Shaping a nanobody against an MJ1316 domain

A tryptophan sits on a helix of the target, directly beside an arginine, offering a broad aromatic ring and a positive charge side by side. The target is a bacterial MJ1316 RNA cyclic group end recognition domain-containing protein, possibly just one domain of it, and the binder is a nanobody. All structures and outcomes here are computed predictions, untested by experiment.

Target sequence: MIPIQDLFSKIRWDKEFGKGHFEIGYEDHWEEKIIRIAFKKIVFEEGNHFSFQIKLGGEMVTIPFHRIKEVYRDGGIIWQRSR

Starting nanobody: QVQLVESGGGSVQAGGSLRLSCAASGRTVSSLDMAWFRQAPGKERENVAVIDGLFGTTYYAESVKGRFTISRDNAKNTVYLQMNSLKPEDTAVYYCAARKPNFGYGSDASLFDYWGQGTQVTVSS

Backbone model:
Amino acid sequence: MIPIQDLFSKIRWDKEFGKGHFEIGYEDHWEEKIIRIAFKKIVFEEGNHFSFQIKLGGEMVTIPFHRIKEVYRDGGIIWQRSR
Amino acid sequence: QVQLVESGGGSVQAGGSLRLSCAASGRTVSSLDMAWFRQAPGKERENVAVIDGLFGTTYYAESVKGRFTISRDNAKNTVYLQMNSLKPEDTAVYYCAARKPNFGYGSDASLFDYWGQGTQVTVSS
């Protein structure tokens, strides 16, 4: 399993691979489930290499990259890790 | 506003080396997707190398893998392209380009917002 940052860079830069529709699944400890969100809805802060932001219910929420458990391309899982 | 100025172009015999520099101002190069493109006569502008503004990872066109290396010097706010084992087919105008990091995008030139004026590289056989 490749590192998540290498996968994200491949999504961003590989001309053919990057044409897909990508989703990430991150763990929500409070609800003990995986939440899926479109990769294009992720917001990166300048210089922040450890977490990303998403807008949930009108709030910006910061999620560490290590909470990402799954990545999907066109509905099919392409990356996952336990826990 | 990001301004990019290339330097280091010139003429070299096949098998030789050149290092291109791209001095940036306006934003730090570590916060940007930085790329080198090239355009040979009669051809479309093509990406040759990228250094990713999010993770600092690099990507290379297949035609230059193993021969070219992109790097950056954050203290000088400068990006480099080290070109080794040069071939006549590498002859082109080389451009430095930049954009704010985005998602799901390829390396097409239309996706980059800031450009230098280019520097000529000529490789003779």
């Amino acid at each position: 399993m490749i590192p998540i940052q290498d996968l994200f860079s491949k999504i961003r830069w590989d001309k053919e691979f990057g044409k897909g529709h990508f989703e990430i699944g991150y763990e929500d400890h409070w609800e003990e489930k995986i939440i899926r969100i479109a990769f294009k809805k992720i917001v990166f802060e300048e210089g922040n290499h450890f977490s990303f932001q998403i807008k949930l219910g009108g709030e910006m929420v910061t999620i560490p990259f290590h909470r990402i458990k799954e990545v999907y391309r066109d509905g099919g899982i392409i990356w996952q890790r336990s826990r | 506003q990001v301004q990019l100025v290339e330097s280091g172009g010139g003429s070299v015999q096949a098998g030789g080396s050149l290092r291109l520099s791209c001095a940036a101002s306006g934003r730090t190069v570590s916060s940007l997707d930085m790329a080198w493109f090239r355009q040979a006569p009669g051809k479309e502008r093509e990406n040759v190398a990228v250094i990713d503004g999010l993770f600092g990872t690099t990507y290379y066109a297949e035609s230059v893998k193993g021969r070219f290396t992109i790097s950056r010097d954050n203290a000088k706010n400068t990006v480099y392209l080290q070109m080794n084992s040069l071939k006549p087919e590498d002859t082109a105008v080389y451009y430095c380009a930049a954009r704010k990091p985005n998602f799901g995008y390829g390396s097409d030139a239309s996706l980059f917002d800031y450009w230098g004026q280019g520097t000529q590289v000529t490789v003779s056989s």

Numbering runs sequentially along each chain, without an antibody scheme. Every substitution is in the binder, and each variant is compared with the parent sequence, the best design up to that point.

What is your call on Gly106→Val in CDR3: keep, cut, or indifferent? Cut; predicted binding worsens. The glycine only grazes the target's Arg12 and Trp13, and the valine variant has no reliable modelled placement. A branched side chain may crowd this spot or restrict a bend that glycine allows.

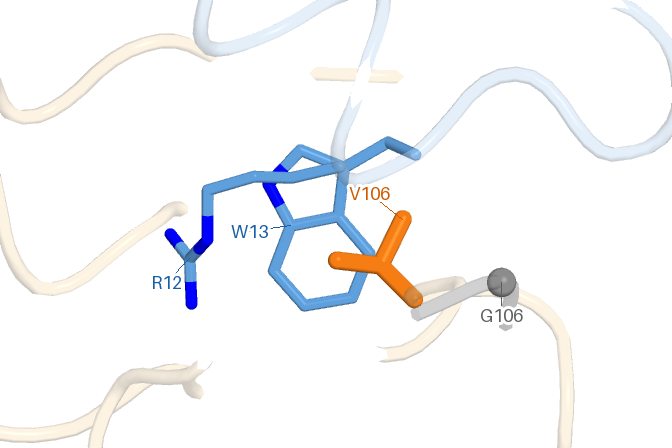
Gly106→Val, laid onto the parent's pose near target Arg12 and Trp13, with the old side chain gray, the new one orange and target residues blue. Only one of the repeated predictions is pictured each time, with dashes for its possible hydrogen bonds; the text counts only contacts that most of the models share.

In the model, does Leu54→Ile in CDR2 tighten or loosen the complex? Neither; it is about unchanged. Both isomers rest against the target's Arg12 and Phe44 and make a backbone hydrogen bond to its His49, so either hydrophobic shape seems to serve. Binder Asp52 loses its hydrogen bond to target Ser9 at no evident cost.

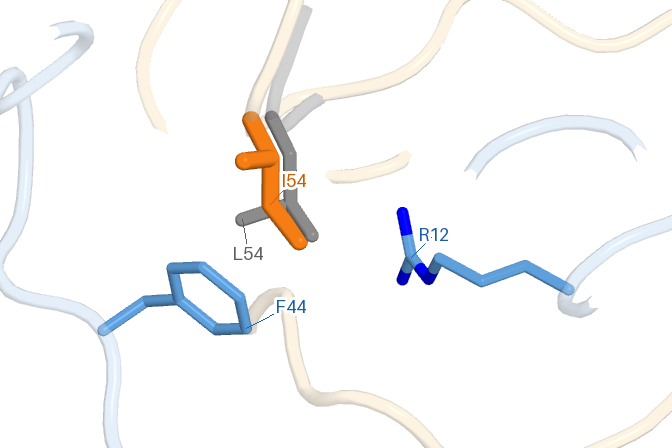
Leu54→Ile beside target Arg12 and Phe44.

Would Tyr105→Phe in CDR3 leave the target more firmly bound in the prediction? No, about as firmly. The tyrosine skims the target's Ile11 and Arg12, while phenylalanine, lacking the hydroxyl, settles against its Arg12, Phe39 and Lys40. The closer contact brings no clear benefit.

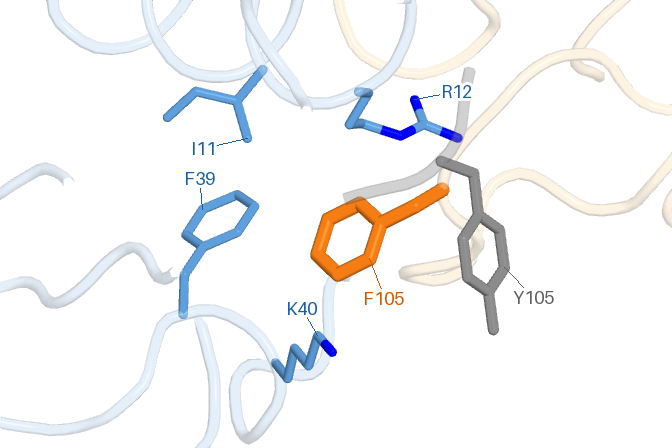
Tyr105→Phe with target Ile11, Arg12, Phe39 and Lys40.

Should Asp52→Asn in CDR2 be kept, cut, or met with a shrug? Cut; predicted binding worsens sharply. The aspartate forms a salt bridge with the target's Arg12 and hydrogen bonds to its Ser9 and Trp13, whereas the variant finds no dependable pose. Asparagine has nearly the same shape but no charge, which suggests that the charge is what matters.

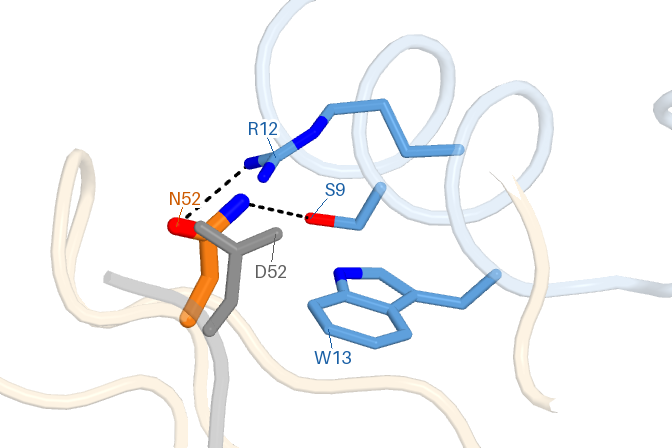
Asp52→Asn with target Ser9, Arg12 and Trp13.

Do Asp52→Asn and Gly53→Arg in CDR2, with Pro101→Asn in CDR3, tighten or loosen the modelled complex? They loosen it greatly. In the parent, Gly53 lightly brushes target His49 and Pro101 target Arg12; the variant cannot be placed with confidence. Losing the charge at 52 is already very costly alone, so we learn little about the other two substitutions, except that they do not rescue it.

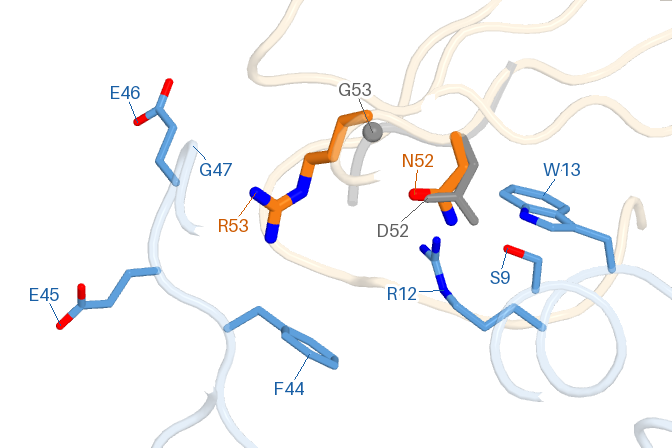
Asp52→Asn and Gly53→Arg, laid onto the parent's pose near target Ser9, Arg12, Trp13 and Phe44 through Gly47.

Is the target predicted to be held more firmly with Tyr105→Trp? No, much the same. The larger ring lies against the target's Ile11, Phe39 and Lys40, where tyrosine makes only glancing contact with Ile11 and Arg12. All three aromatics fare alike, so ring size does not appear to be limiting here.

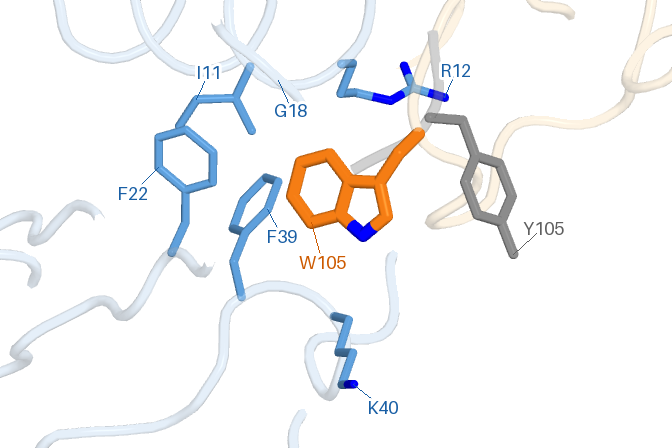
Tyr105→Trp among target Ile11, Arg12, Gly18, Phe22, Phe39 and Lys40.

How would you call Gly104→Trp in CDR3: keep, cut, or indifferent? Indifferent; predicted binding is roughly flat. Glycine hardly reaches the target's Arg12, while tryptophan leans on its Phe39 and Lys40. Binder Phe103 meanwhile loses touch with target Ile42, so the gain and loss may cancel.

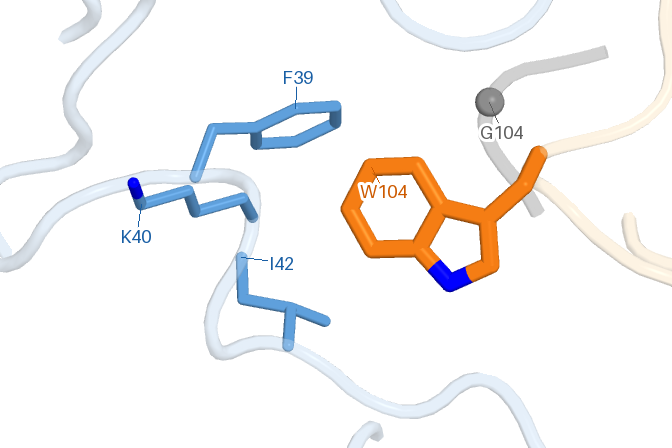
Gly104→Trp near target Phe39, Lys40 and Ile42, with the parent laid onto the new pose.

Does Asp33→Gln in CDR1 make the computed complex tighter or looser? Looser. Asp33 forms a salt bridge with the target's Arg12 and sits against its Trp13, and with glutamine the model settles on no trustworthy arrangement. Arg12 apparently favors an acidic partner here too, though glutamine's extra length could also contribute.

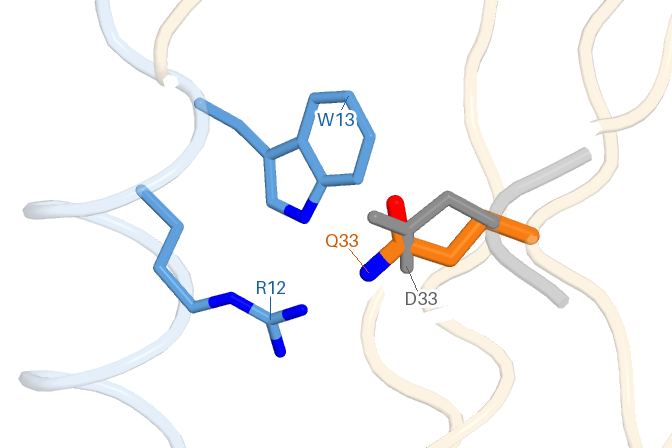
Asp33→Gln beside target Arg12 and Trp13.

Would you expect a firmer hold from Ser31→Thr in CDR1, together with Asn102→Asp and Phe103→His in CDR3? No, the predicted hold is about the same. Threonine preserves serine's hydrogen bond to the target's Glu46. Position 102 gives up its backbone hydrogen bond to target Arg12 and merely grazes Phe44. Phe103 lies against the target's Phe39, Lys40, Ile42, Val43 and Phe44, but histidine finds no stable contact. Binder Tyr105 does gain contact with target Arg12, yet the contacts do not explain why so much loss costs so little.

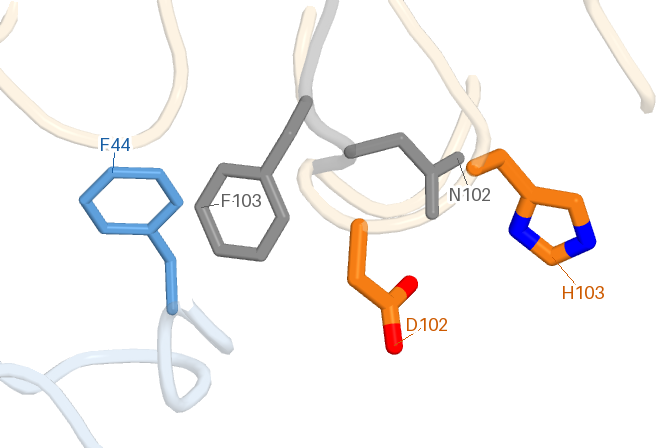
Phe103→His and Asn102→Asp near target Phe44, with the parent laid onto the new pose.

Keep, cut, or indifferent for Phe55→Trp in CDR2 with Gly104→Ala and Tyr105→Gln in CDR3? Keep; predicted binding improves greatly, and this becomes the parent sequence. Trp55 retains phenylalanine's contacts with the target's Gln5, Phe8 and Phe65, gives up Phe44, and adds a hydrogen bond to the backbone of His49. Ala104, like glycine, scarcely meets target Arg12. Gln105 replaces tyrosine's light touch by lying along target Ile11 and Phe39 and hydrogen bonding to the backbone of Gly18 and Gly20.

Elsewhere, binder Pro101 reaches target Phe44 and binder Phe103 reaches target Phe65, while Asp52 keeps its salt bridge but loses its hydrogen bonds. Side chains that both fill space and bond to exposed target backbone are a plausible source of the gain, but no single substitution can take the credit.

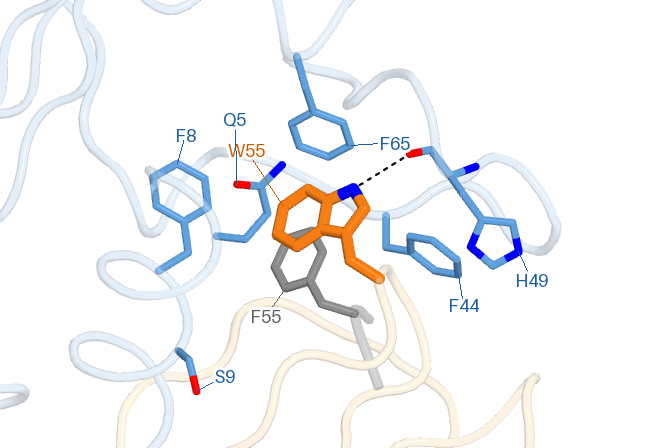
Phe55→Trp with target Gln5, Phe8, Ser9, Phe44, His49 and Phe65.

In the model, do Asp52→Phe, Trp55→Phe and Gln105→Ala tighten or loosen the complex? They loosen it severely, and no convincing pose remains. The new side chains cannot supply the salt bridge to the target's Arg12 or the hydrogen bonds to the backbone of its His49, Gly18 and Gly20. Given the asparagine result, losing Asp52 might suffice, but the effects cannot be separated.

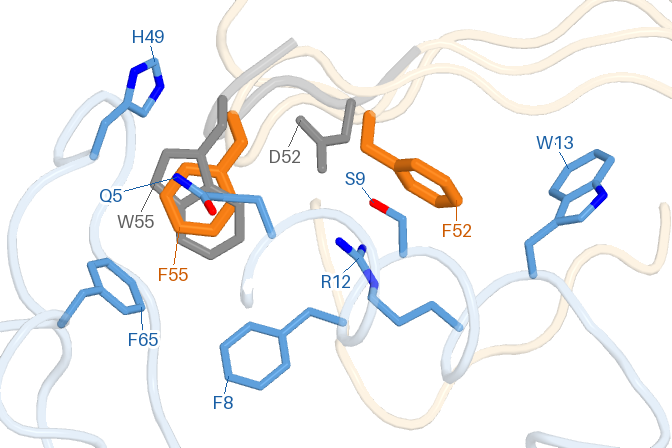
Trp55→Phe and Asp52→Phe with target Gln5, Phe8, Ser9, Arg12, Trp13, His49 and Phe65.

Does Arg99→Tyr in CDR3 give a firmer predicted grip than the parent has? No, a far weaker one. Arg99 lies against the target's Trp13, close to the like charge of its Arg12. Tyrosine removes that apparent repulsion, yet the variant has no reliable placement. Perhaps the arginine's charge interacts favorably with the tryptophan ring, or helps organize the binder's nearby aspartates.

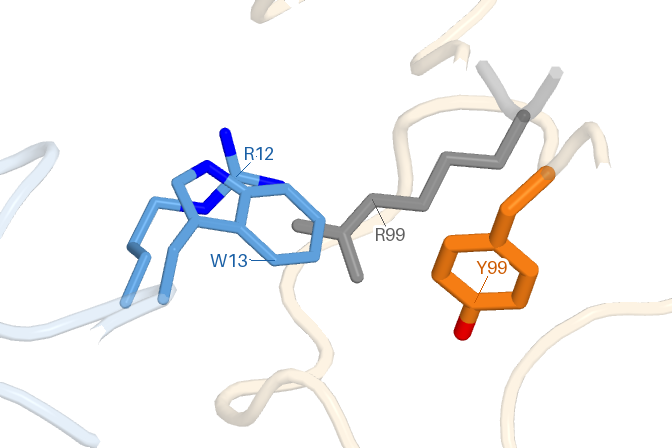
Arg99→Tyr beside target Arg12 and Trp13.

What is your verdict on Trp55→Phe and Gln105→Tyr, combined with Ser107→Tyr in CDR3? Cut; predicted binding falls steeply. The two reversions keep nonpolar contact but forfeit the hydrogen bonds to the backbone of target His49, Gly18 and Gly20. Ser107 touches the target's Trp13 and hydrogen bonds to its backbone, whereas tyrosine rests on its Lys15 instead. Binder Pro101 and Phe103 also lose their recently gained contacts. The result fits a role for hydrogen bonds to the target backbone, without showing which matters most.

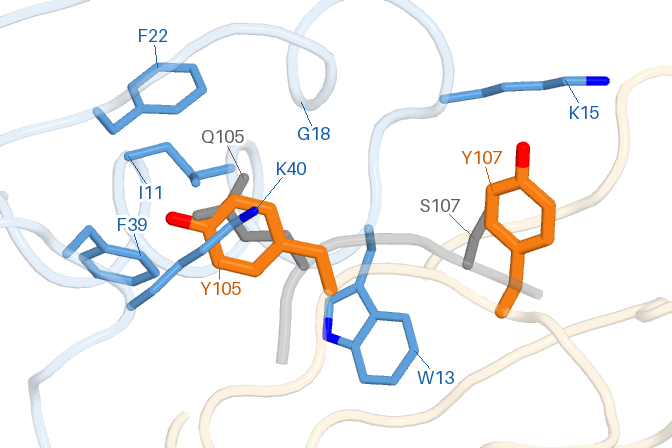
Gln105→Tyr and Ser107→Tyr with target Ile11, Trp13, Lys15, Gly18, Phe22, Phe39 and Lys40.

Does Ser107→Gly tighten or loosen the modelled complex? It tightens it greatly, and the variant becomes the parent sequence. Serine's contacts with the target's Trp13 give way to a backbone-to-backbone hydrogen bond with its Arg12, and binder Gly106 gains another with target Ile11. Binder Thr57 loses its close contact with target Ser9. Removing the side chain probably lets the loop bend closer and bond through its own main chain.

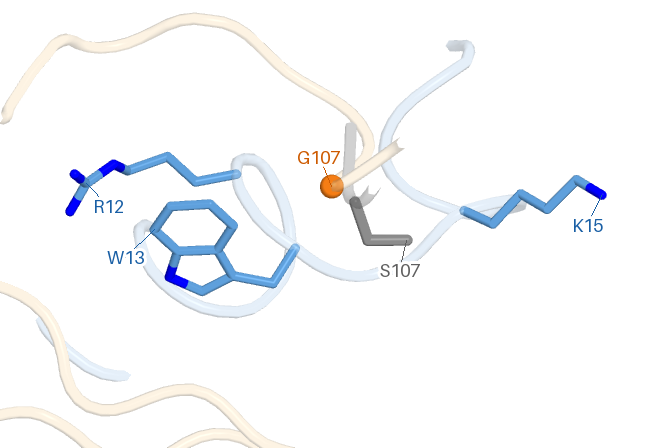
Ser107→Gly near target Arg12, Trp13 and Lys15.

Is the target expected to be bound more firmly after Phe103→Leu, Gly106→Ala and Gly107→Val? No, much less firmly. Phe103 spans the target's Phe8, Phe39, Ile42, Val43, Phe44 and Phe65, while leucine only skims Arg12 and Phe44. The glycines' backbone bonds to target Ile11 and Arg12 disappear, leaving Ala106 faintly touching Arg12 and Val107 against Trp13 and Lys15. Binder Gln105 also loses its bond to target Gly20. The smaller residue at 103 and the bulkier turn may both contribute.

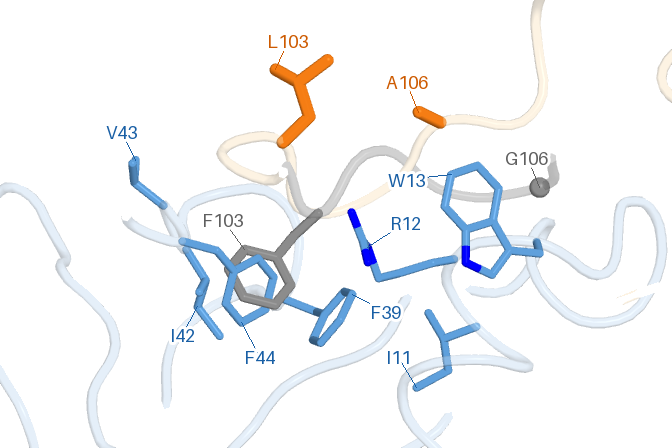
Phe103→Leu and Gly106→Ala with target Ile11, Arg12, Trp13, Phe39, Ile42, Val43 and Phe44.

Would you keep or cut Thr57→Gln and Thr58→His in CDR2 with Phe103→Val, or be indifferent? Cut; predicted binding is much worse. Gln57 turns threonine's marginal contact into a hydrogen bond with the target's Asp6 and contact with its Gln5, and position 58 still just brushes target Ser9. Val103 touches target Phe39, Lys40, Ile42 and Phe44 but no longer reaches Phe8, Val43 or Phe65. Binder Leu54 and Pro101 lose hydrophobic contacts too. An underfilled patch is a plausible cause, although the valine is not tested alone and the earlier parent tolerates histidine in a different combination.

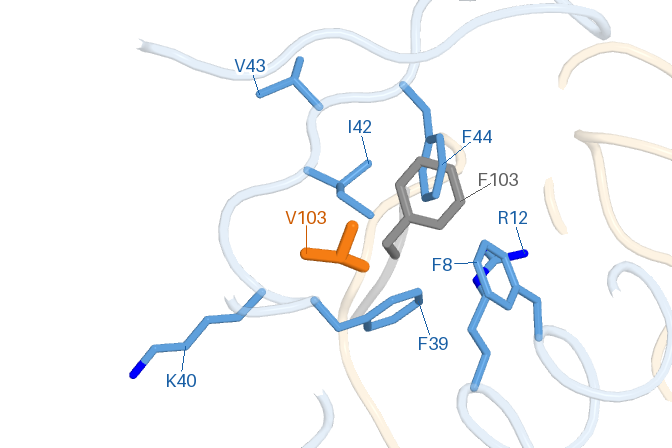
Phe103→Val with target Phe8, Arg12, Phe39, Lys40, Ile42, Val43 and Phe44.

Is the computed complex tighter or looser with Phe112→Tyr in CDR3? Much looser. Phenylalanine sits against the target's Trp13, and tyrosine hardly meets it. Binder Leu54, Phe103 and Gln105 lose contact with target Phe65, Val43 and Ile11, respectively, although Asp52 gains contact with target Trp13 and Gln105 a bond to the Ile11 backbone. The added hydroxyl may fit poorly here and shift the surrounding loops.

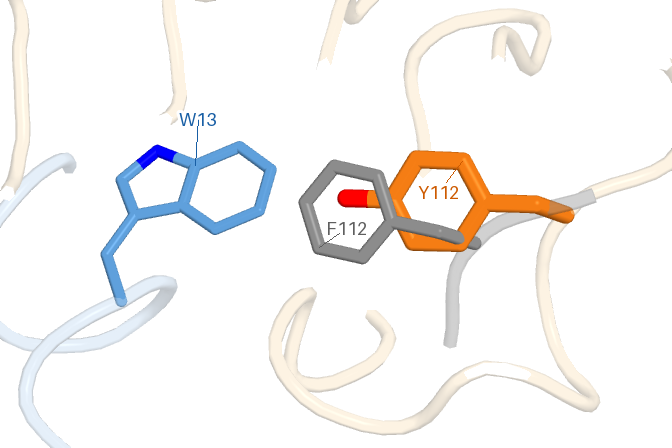
Phe112→Tyr beside target Trp13.

The best design overall carries Phe55→Trp, Gly104→Ala, Tyr105→Gln and Ser107→Gly. It is predicted to bind far better than the starting nanobody, with a confidently modelled interface.

Final nanobody: QVQLVESGGGSVQAGGSLRLSCAASGRTVSSLDMAWFRQAPGKERENVAVIDGLWGTTYYAESVKGRFTISRDNAKNTVYLQMNSLKPEDTAVYYCAARKPNFAQGGDASLFDYWGQGTQVTVSS

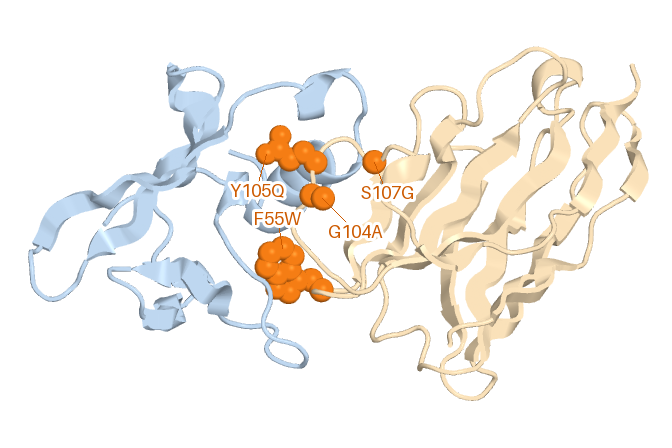
The whole final complex, with the target pale blue, the binder pale orange and side chains that differ from the start as orange spheres.

So what does this target want? The predictions favor a binder built around the target's Arg12 and Trp13. Aspartates at binder positions 33 and 52 pair with the arginine, while Arg99 and Phe112, joined by Val50 and Tyr59, surround the tryptophan. Neutralizing either aspartate, or putting tyrosine at 99 or 112, weakens predicted binding.

On the target's hydrophobic patch around Phe8, Phe39, Phe44 and Phe65, the predictions favor Trp55 and Phe103, with an aliphatic residue at 54, though the evidence for 55 and 103 comes from combined substitutions. They also favor hydrogen bonds to the target's backbone, from Trp55 to His49, from Gln105 to Gly18 and Gly20, and from glycines at 106 and 107 to Ile11 and Arg12. Extra aromatic bulk at 104 or 105 brings no predicted gain, and side chains at 106 and 107 are best avoided, probably because the loop needs room to lie close to the target's helix.